Q: The target is a DUF5615 family PIN-like protein from Bacteroidota: MKILFDQNISFRLVNRVKDIFPLAHQVREVGIENFSDREIWLYAQKENYIIVTFDSDFYDFSVIWGQPPKIILIKSFNQTSDNIEGLLRKHLKTIHAFSEDEELACLEIIDRASKK

The starting binder is an antibody Fv, numbered sequentially along each chain: VH: DVQLQESGPSLVKPSQTLSLTCSVTGDSITSRDRSWIRKFPGNRLEYMGYVDKFGDPYYNPSLKSRISITRDTSKNQYYLDLNSVTTEDTATYYCANDPEDYWGQGTLVTVSA VL: DIVLTQSPATLSVTPGNSVSLSCRASQSVYNELHWYQQKSHESPRLLIKAASYRNSGIPSRFSGSGSGTDFTLSINSVETEDFGMYFCQQSLIAISTFGGGTKLEIK

Predicted structure:
């Protein structure tokens, strides 16, 4: 599966997870770091990416317009790269099932240790 | 407890290669990105580069032709080699898990004829 | 390169007073901005991760705020052990950069 990480997710996190997401890119790597959320949405649709983001605007887009693209929304108060990497690895089986689902447009990953 | 400790020469002559070792205890060196950072006289910090947990190096462009970062997973050590040093390379050298809690104590390297 | 500019270069404070240290990035680093303390003869100590997340064991008088290009480290009621150098660091791109530092000294 092709993963596109939003602009607020660091290159180092994207590189650290290349063992589980070998086709992943950060928006800066594809030259769209200055795009609006709507423009990133359309790019991901055209290029067959799943968007990983903290931004609920992408969830709103998935409600209005459905898939493609699929959206993975991470909800956590702890947005450190270590914590986000851990969440992605913990839910890897669910993410793979989601990527193959023909109907679901959005997956929410909620961090239970959300107190800051 | 995770600990990082730098070792190597404290004095290097100009044009030689500066070689340092970071020994890691309490953690596998493949669990994290492993970086080298130096502090010049005058408190300026420079990120030199890192080897990622898969063994791929990334270097500061200002050092790219002179720097090599490698590791030996069997010894749980990683290494800095800086070629063709000048007196401007005089600094305290740190190994670290960037952006992590763990830094070595630092080792001062003086480049002097 | 992402350049981080810290101000002021030196900040003199009487213990018990509060201070704020500034870090400005030449382009957005989103939340990938970290704060370090370095006392004399010690290694850097990570205080704040991801702009506002206090590292384990860091006293609650330290707090971070900001996003994008403008970031602040706040120290409420400065204590004598707080004097030293403070650095910001961005880790958004592969090669991090550090700010020039702010020296916090006794007034």
């Amino acid at each position: 599966m092709k993963i596109l990480f939003d602009q607020n997710i660091s290159f180092r996190l994207v590189n650290r997870v290349k063992d589980i997401f070998p086709l992943a890119h950060q928006v800066r790597e594809v030259g769209i770091e200055n795009f609006s959320d709507r423009e990133i949405w359309l790019y991901a649709q055209k290029e067959n990416y799943i968007i990983v983001t903290f931004d609920s605007d992408f969830y709103d887009f998935s409600v209005i317009w459905g898939q493609p693209p699929k959206i993975i929304l991470i909800k956590s108060f702890n947005q450190t790269s270590d914590n986000i990497e851990g969440l992605l690895r913990k839910h890897l089986k669910t993410i793979h099932a989601f990527s193959e689902d023909e109907e679901l447009a959005c997956l929410e990953i909620i961090d239970r240790a959300s107190k800051k | 407890d995770v600990q990082l400790q730098e070792s190597g020469p404290s004095l290097v002559k100009p044009s030689q290669t500066l070689s340092l070792t970071c020994s890691v205890t309490g953690d596998s060196i493949t669990s994290r990105d492993r970086s080298w950072i130096r502090k010049f006289p005058g408190n300026r910090l420079e990120y030199m580069g890192y080897v990622d947990k898969f063994g791929d190096p990334y270097y500061n462009p200002s050092l790219k032709s002179r720097i090599s970062i490698t590791r030996d997973t069997s010894k749980n050590q990683y290494y800095l080699d800086l070629n063709s040093v000048t007196t401007e390379d005089t600094a305290t050298y740190y190994c670290a898990n960037d952006p992590e809690d763990y830094w070595g104590q630092g080792t001062l390297v003086t480049v002097s004829a | 390169d992402i350049v981080l500019t810290q101000s002021p270069a030196t900040l003199s404070v009487t213990p018990g007073n509060s201070v704020s240290l500034s870090c400005r990035a030449s382009q957005s680093v989103y939340n990938e901005l970290h704060w370090y303390q370095q006392k004399s003869h010690e290694s850097p100590r990570l205080l704040i991760k991801a702009a506002s997340y206090r590292n384990s064991g860091i006293p609650s008088r330290f707090s971070g705020s900001g996003s994008g290009t403008d970031f602040t480290l706040s120290i409420n009621s400065v204590e004598t052990e707080d004097f030293g150098m403070y650095f910001c660091q961005q880790s958004l791109i592969a090669i991090s950069t550090f700010g020039g530092g702010t020296k916090l000294e006794i007034k």

What is the site like?

A: Target helices contribute F11, R12, N15, R16, K18 and D82, with loop residues such as N8, S10 and T80 alongside. VH mainly meets the charged helical surface, while VL covers the loops and reaches F11 and R12. All structures and binding effects here come from computation, not measurement.

Q: What happens with D to R at position 98 of VH, plus Y to L at position 30 of VL?

A: VH D98 forms a salt bridge with target R12, and VL Y30 rests against target Q7 and N8. The mutant scores far below the starting design and has no reliable pose. Placing arginine beside arginine plausibly causes repulsion, but the two changes cannot be separated.

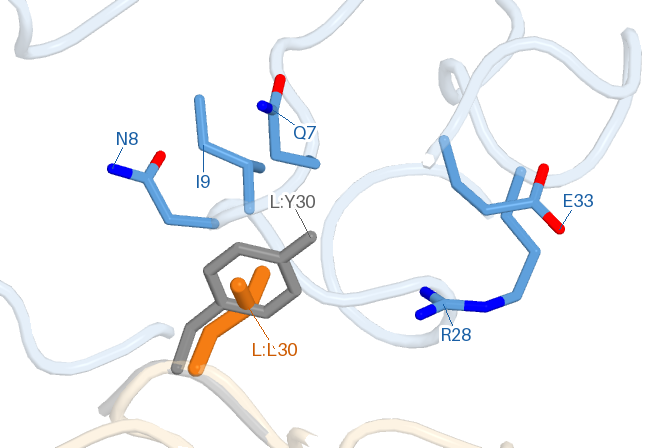
VL Y to L at position 30, overlaid on the earlier pose near target Q7 and N8, with the old side chain gray, the new one orange and target residues blue. Dashes in these pictures mark polar contacts in a single prediction; only those that persist from model to model count as bonds in the text.

Q: And R to L at position 32 of VH?

A: This CDR-H1 arginine pairs with target D82, though it also lies near the positive R16. Predicted affinity decreases, and the binding mode becomes uncertain. Losing the salt bridge may cost more than relieving the repulsion gains.

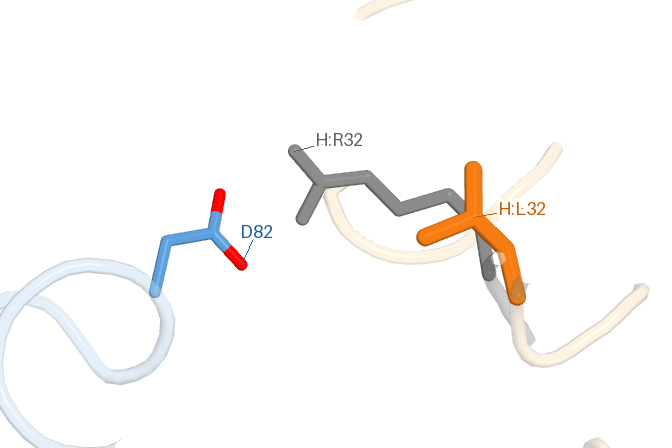
VH R to L at position 32, with target D82.

Q: What about Y to S at position 58 of VH?

A: Y58, in CDR-H2, lies against target F11 and hydrogen-bonds to N15. The change is computed to be strongly unfavorable, leaving no dependable pose. Serine keeps a hydroxyl but probably lacks the reach and surface of the ring.

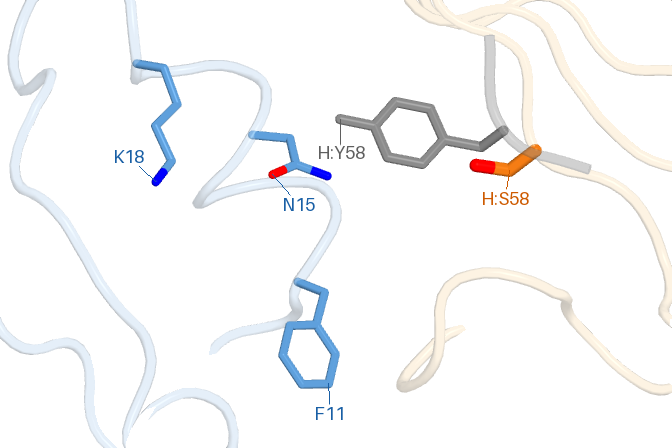
VH Y to S at position 58, with target F11, N15 and K18.

Q: Take K to Y at position 53 of VH with L to A at position 92 of VL.

A: VH K53 leans on target R16 and pairs with E85, near the positive R89. VL L92 contacts target S10 and R28, and its backbone hydrogen-bonds to that of F11. The modelled interface deteriorates sharply, and the antibody cannot be placed with confidence. The lost charge, the added ring or the trimmed leucine could be responsible.

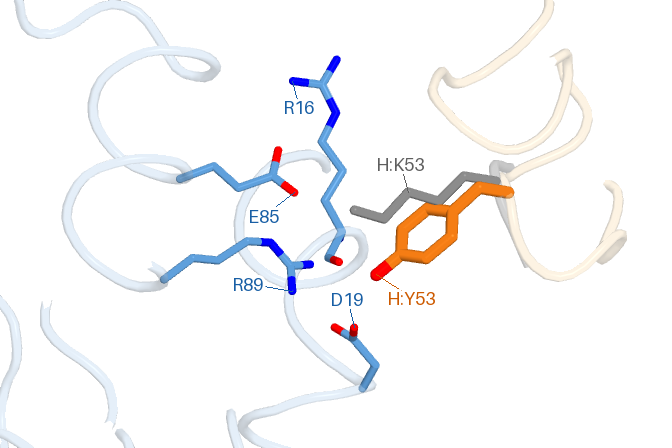
VH K to Y at position 53, overlaid on the earlier pose near target R16, E85 and R89.

Q: How does E to A at position 32 of VL fare?

A: This CDR-L1 glutamate sits against target S10. The change is expected to reduce affinity greatly. No trustworthy pose emerges, but alanine may be too short or too nonpolar for this loop.

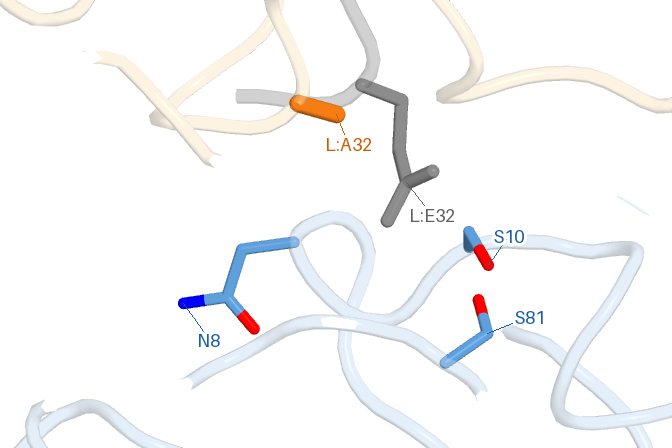
VL E to A at position 32, with target N8, S10 and S81.

Q: And P to Q at position 99 of VH?

A: This CDR-H3 proline has no consistent target contact. Predicted affinity is about unchanged. Glutamine grazes target R12 and R16, while the salt bridges from VH R32 and K53 disappear, apparently at little net cost. The starting design remains the running best.

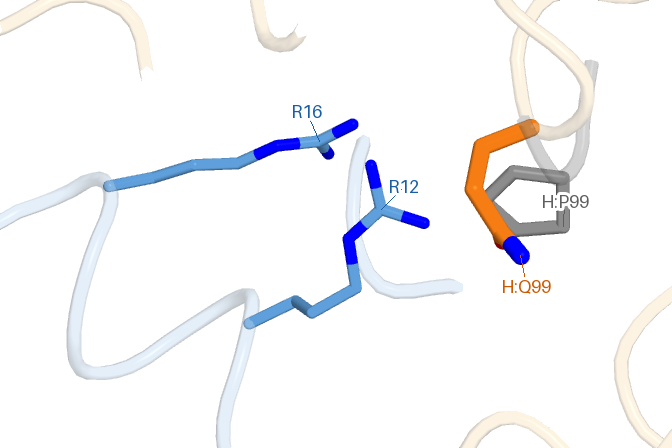
VH P to Q at position 99, with target R12 and R16.

Q: What does Y to S at position 30 of VL do alone?

A: The tyrosine covers target Q7 and N8. The modelled interface improves, making this the running best. Serine hydrogen-bonds to N8, and VH D98 gains a salt bridge with target R16, although VH Y50 loses its packing against R12. A smaller residue may let the antibody settle more comfortably.

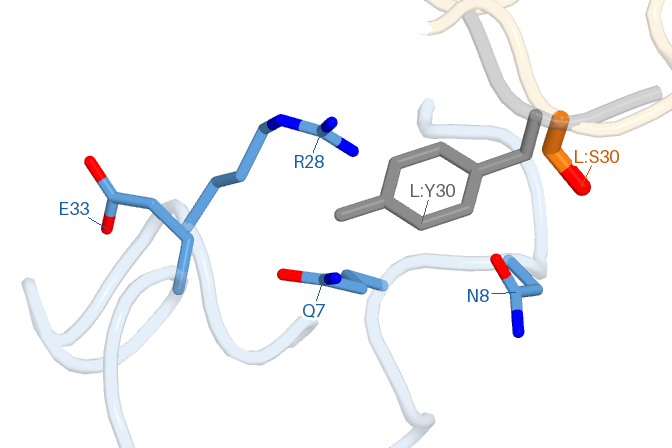
VL Y to S at position 30, with target Q7, N8 and R28.

Q: What about S to A at position 91 of VL?

A: This CDR-L3 serine only brushes target S10 and R12. The mutant scores level with the running best and is not kept. Alanine still skims S10, so the hydroxyl seems dispensable.

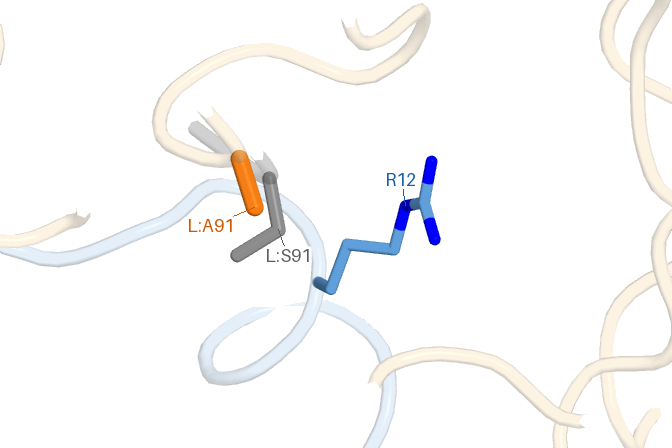
VL S to A at position 91, with target R12.

Q: And K to A at position 53 of VH?

A: The lysine still contacts target R16 and pairs with E85. The change is computed to be unfavorable. Alanine makes no lasting contact, and VH F54 and D98 also lose their hold on R16. The lysine's length and charge probably help secure this patch, despite nearby R89.

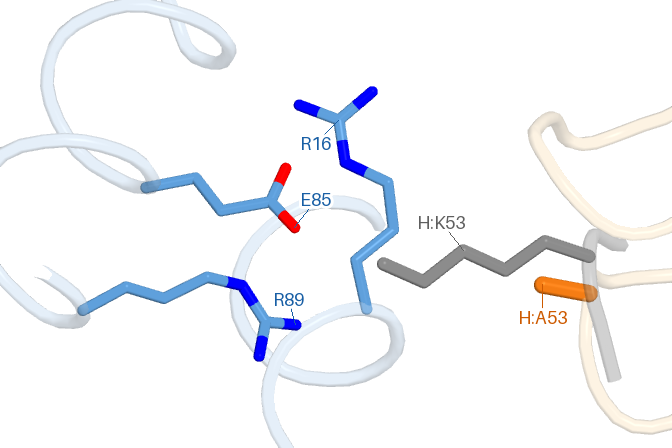
VH K to A at position 53, with target R16, E85 and R89.

Q: Consider S to G at position 30 of VL.

A: The serine touches and hydrogen-bonds to target N8. Predicted affinity increases, and the mutant becomes the running best. Glycine hardly meets N8, but VL L92 now packs against it, and VL S91 gains a backbone hydrogen bond to target S10. Room or flexibility here appears to matter more than serine's hydrogen bond.

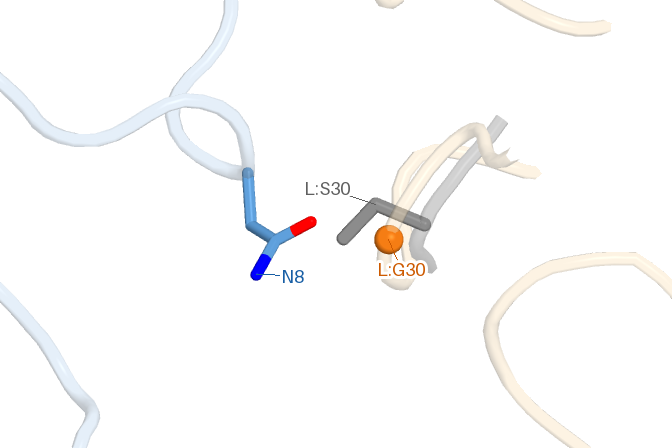
VL S to G at position 30, with target N8.

Q: What about G to Y at position 30 with I to D at position 93, both in VL?

A: G30 grazes target N8, and I93 lightly touches target F11, R12 and R28. The pair scores below the running best. D93 forms a salt bridge with R28 and Y30 hydrogen-bonds to target Q7, but VH Y58 slips off F11. Restored bulk at position 30 is a plausible cause, given the earlier mutants, though the aspartate's own effect is unknown.

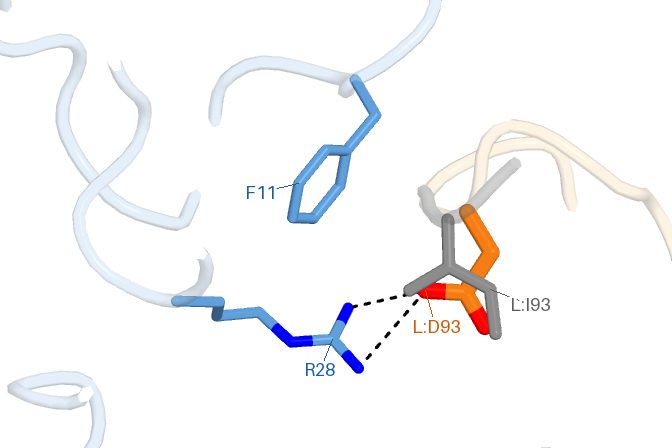
VL I to D at position 93, with target F11 and R28.

Q: And E to L at position 32 with L to T at position 92, both in VL?

A: E32 now contacts target S10 and hydrogen-bonds to S81, while L92 rests on target N8 and keeps its backbone bond to F11. Predicted affinity decreases steeply, with no credible pose. Leucine at 32 cannot make side-chain hydrogen bonds, and threonine at 92 offers less packing surface, so either could contribute.

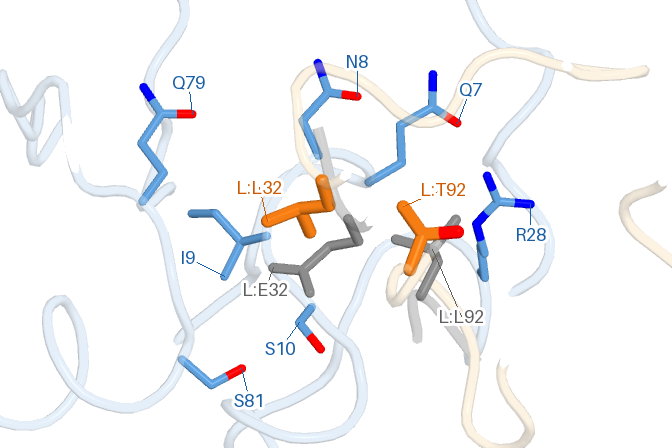
VL E to L at position 32 and L to T at position 92, with target N8, S10 and S81.

Q: How about N to E at position 31 with E to N at position 32, both in VL?

A: N31 hydrogen-bonds to target Q79, and E32 meets target S10 and S81. The swap is expected to enhance affinity and becomes the running best. E31 only brushes Q79, N32 hydrogen-bonds to the backbone of target N8, and VL L92 regains contact with target R28. Position 32 may need polarity more than charge, though neither change earns the credit alone.

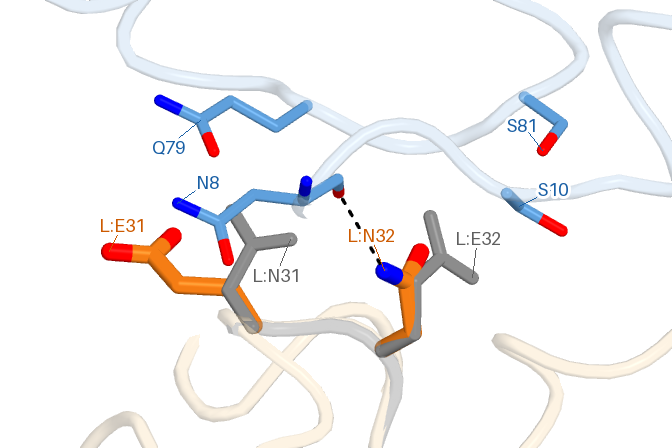
VL N to E at position 31 and E to N at position 32, with target N8, S10, Q79 and S81.

Q: What does Y to Q at position 58 of VH do?

A: Here the tyrosine lies against target N15 and hydrogen-bonds to K18. The mutant scores far below the running best, and its placement is unreliable. Since neither serine nor the longer glutamine substitutes in the models, the aromatic ring probably matters.

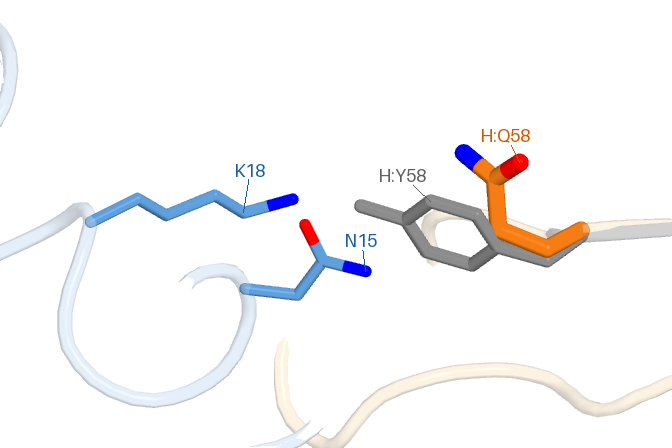
VH Y to Q at position 58, overlaid on the earlier pose near target N15 and K18.

Q: And S to E at position 96 of VL?

A: This CDR-L3 serine hydrogen-bonds to target R12. The change is computed to be roughly neutral and is not carried forward. Glutamate forms a salt bridge with R12, as does VH D33, but VL A94 loses its backbone hydrogen bond to that arginine. The gains and losses may cancel.

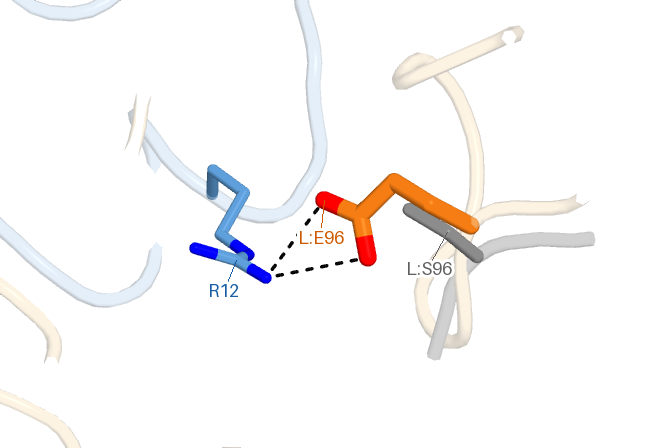
VL S to E at position 96, with target R12.

Q: What about Y to N at position 53 of VL?

A: This CDR-L2 tyrosine rests on target N78. The mutant scores above the running best and replaces it. Asparagine touches the same residue, so the contacts do not explain the gain.

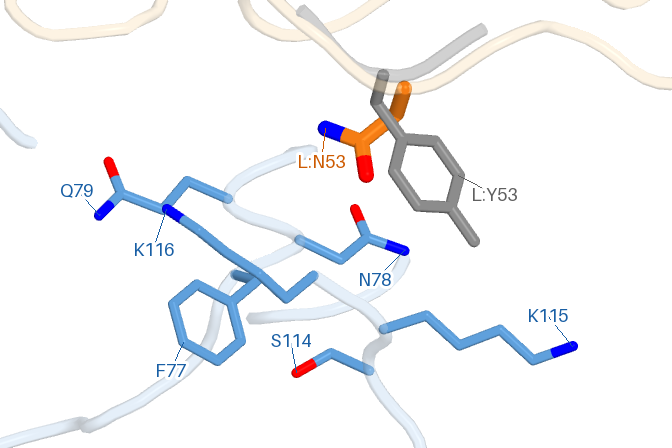
VL Y to N at position 53, with target F77, N78 and Q79.

Q: Which design is best overall?

A: That last mutant, which scores far above the start and has a confidently predicted interface. It keeps the original VH and carries G30, E31, N32 and N53 in VL: VH: DVQLQESGPSLVKPSQTLSLTCSVTGDSITSRDRSWIRKFPGNRLEYMGYVDKFGDPYYNPSLKSRISITRDTSKNQYYLDLNSVTTEDTATYYCANDPEDYWGQGTLVTVSA VL: DIVLTQSPATLSVTPGNSVSLSCRASQSVGENLHWYQQKSHESPRLLIKAASNRNSGIPSRFSGSGSGTDFTLSINSVETEDFGMYFCQQSLIAISTFGGGTKLEIK

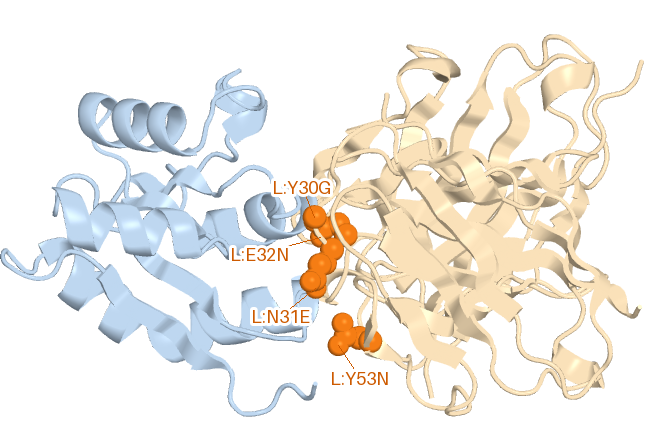
The final complex, with the target pale blue, the binder pale orange and changed side chains as orange spheres.

Q: What does this target want from a binder?

A: The predictions favor acidic residues facing its positive helix, with VH D33 and D98 at target R12 and R16, and VH D52 and D56 at K18. They also favor tyrosine at VH 58 against target F11 and N15, lysine at VH 53 opposite target E85, and keeping VH R32. Along the target's loops, they favor glycine at VL 30, a polar residue at VL 32 (best as N32 alongside E31), and asparagine over tyrosine at VL 53. VL L92 packs against target N8 and R28, though it is never changed alone.

The models argue against bulk at VL 30, nonpolar residues at VL 32 and removing the ring at VH 58. An added salt bridge is no guarantee of higher predicted affinity, because neighboring contacts can be lost in exchange.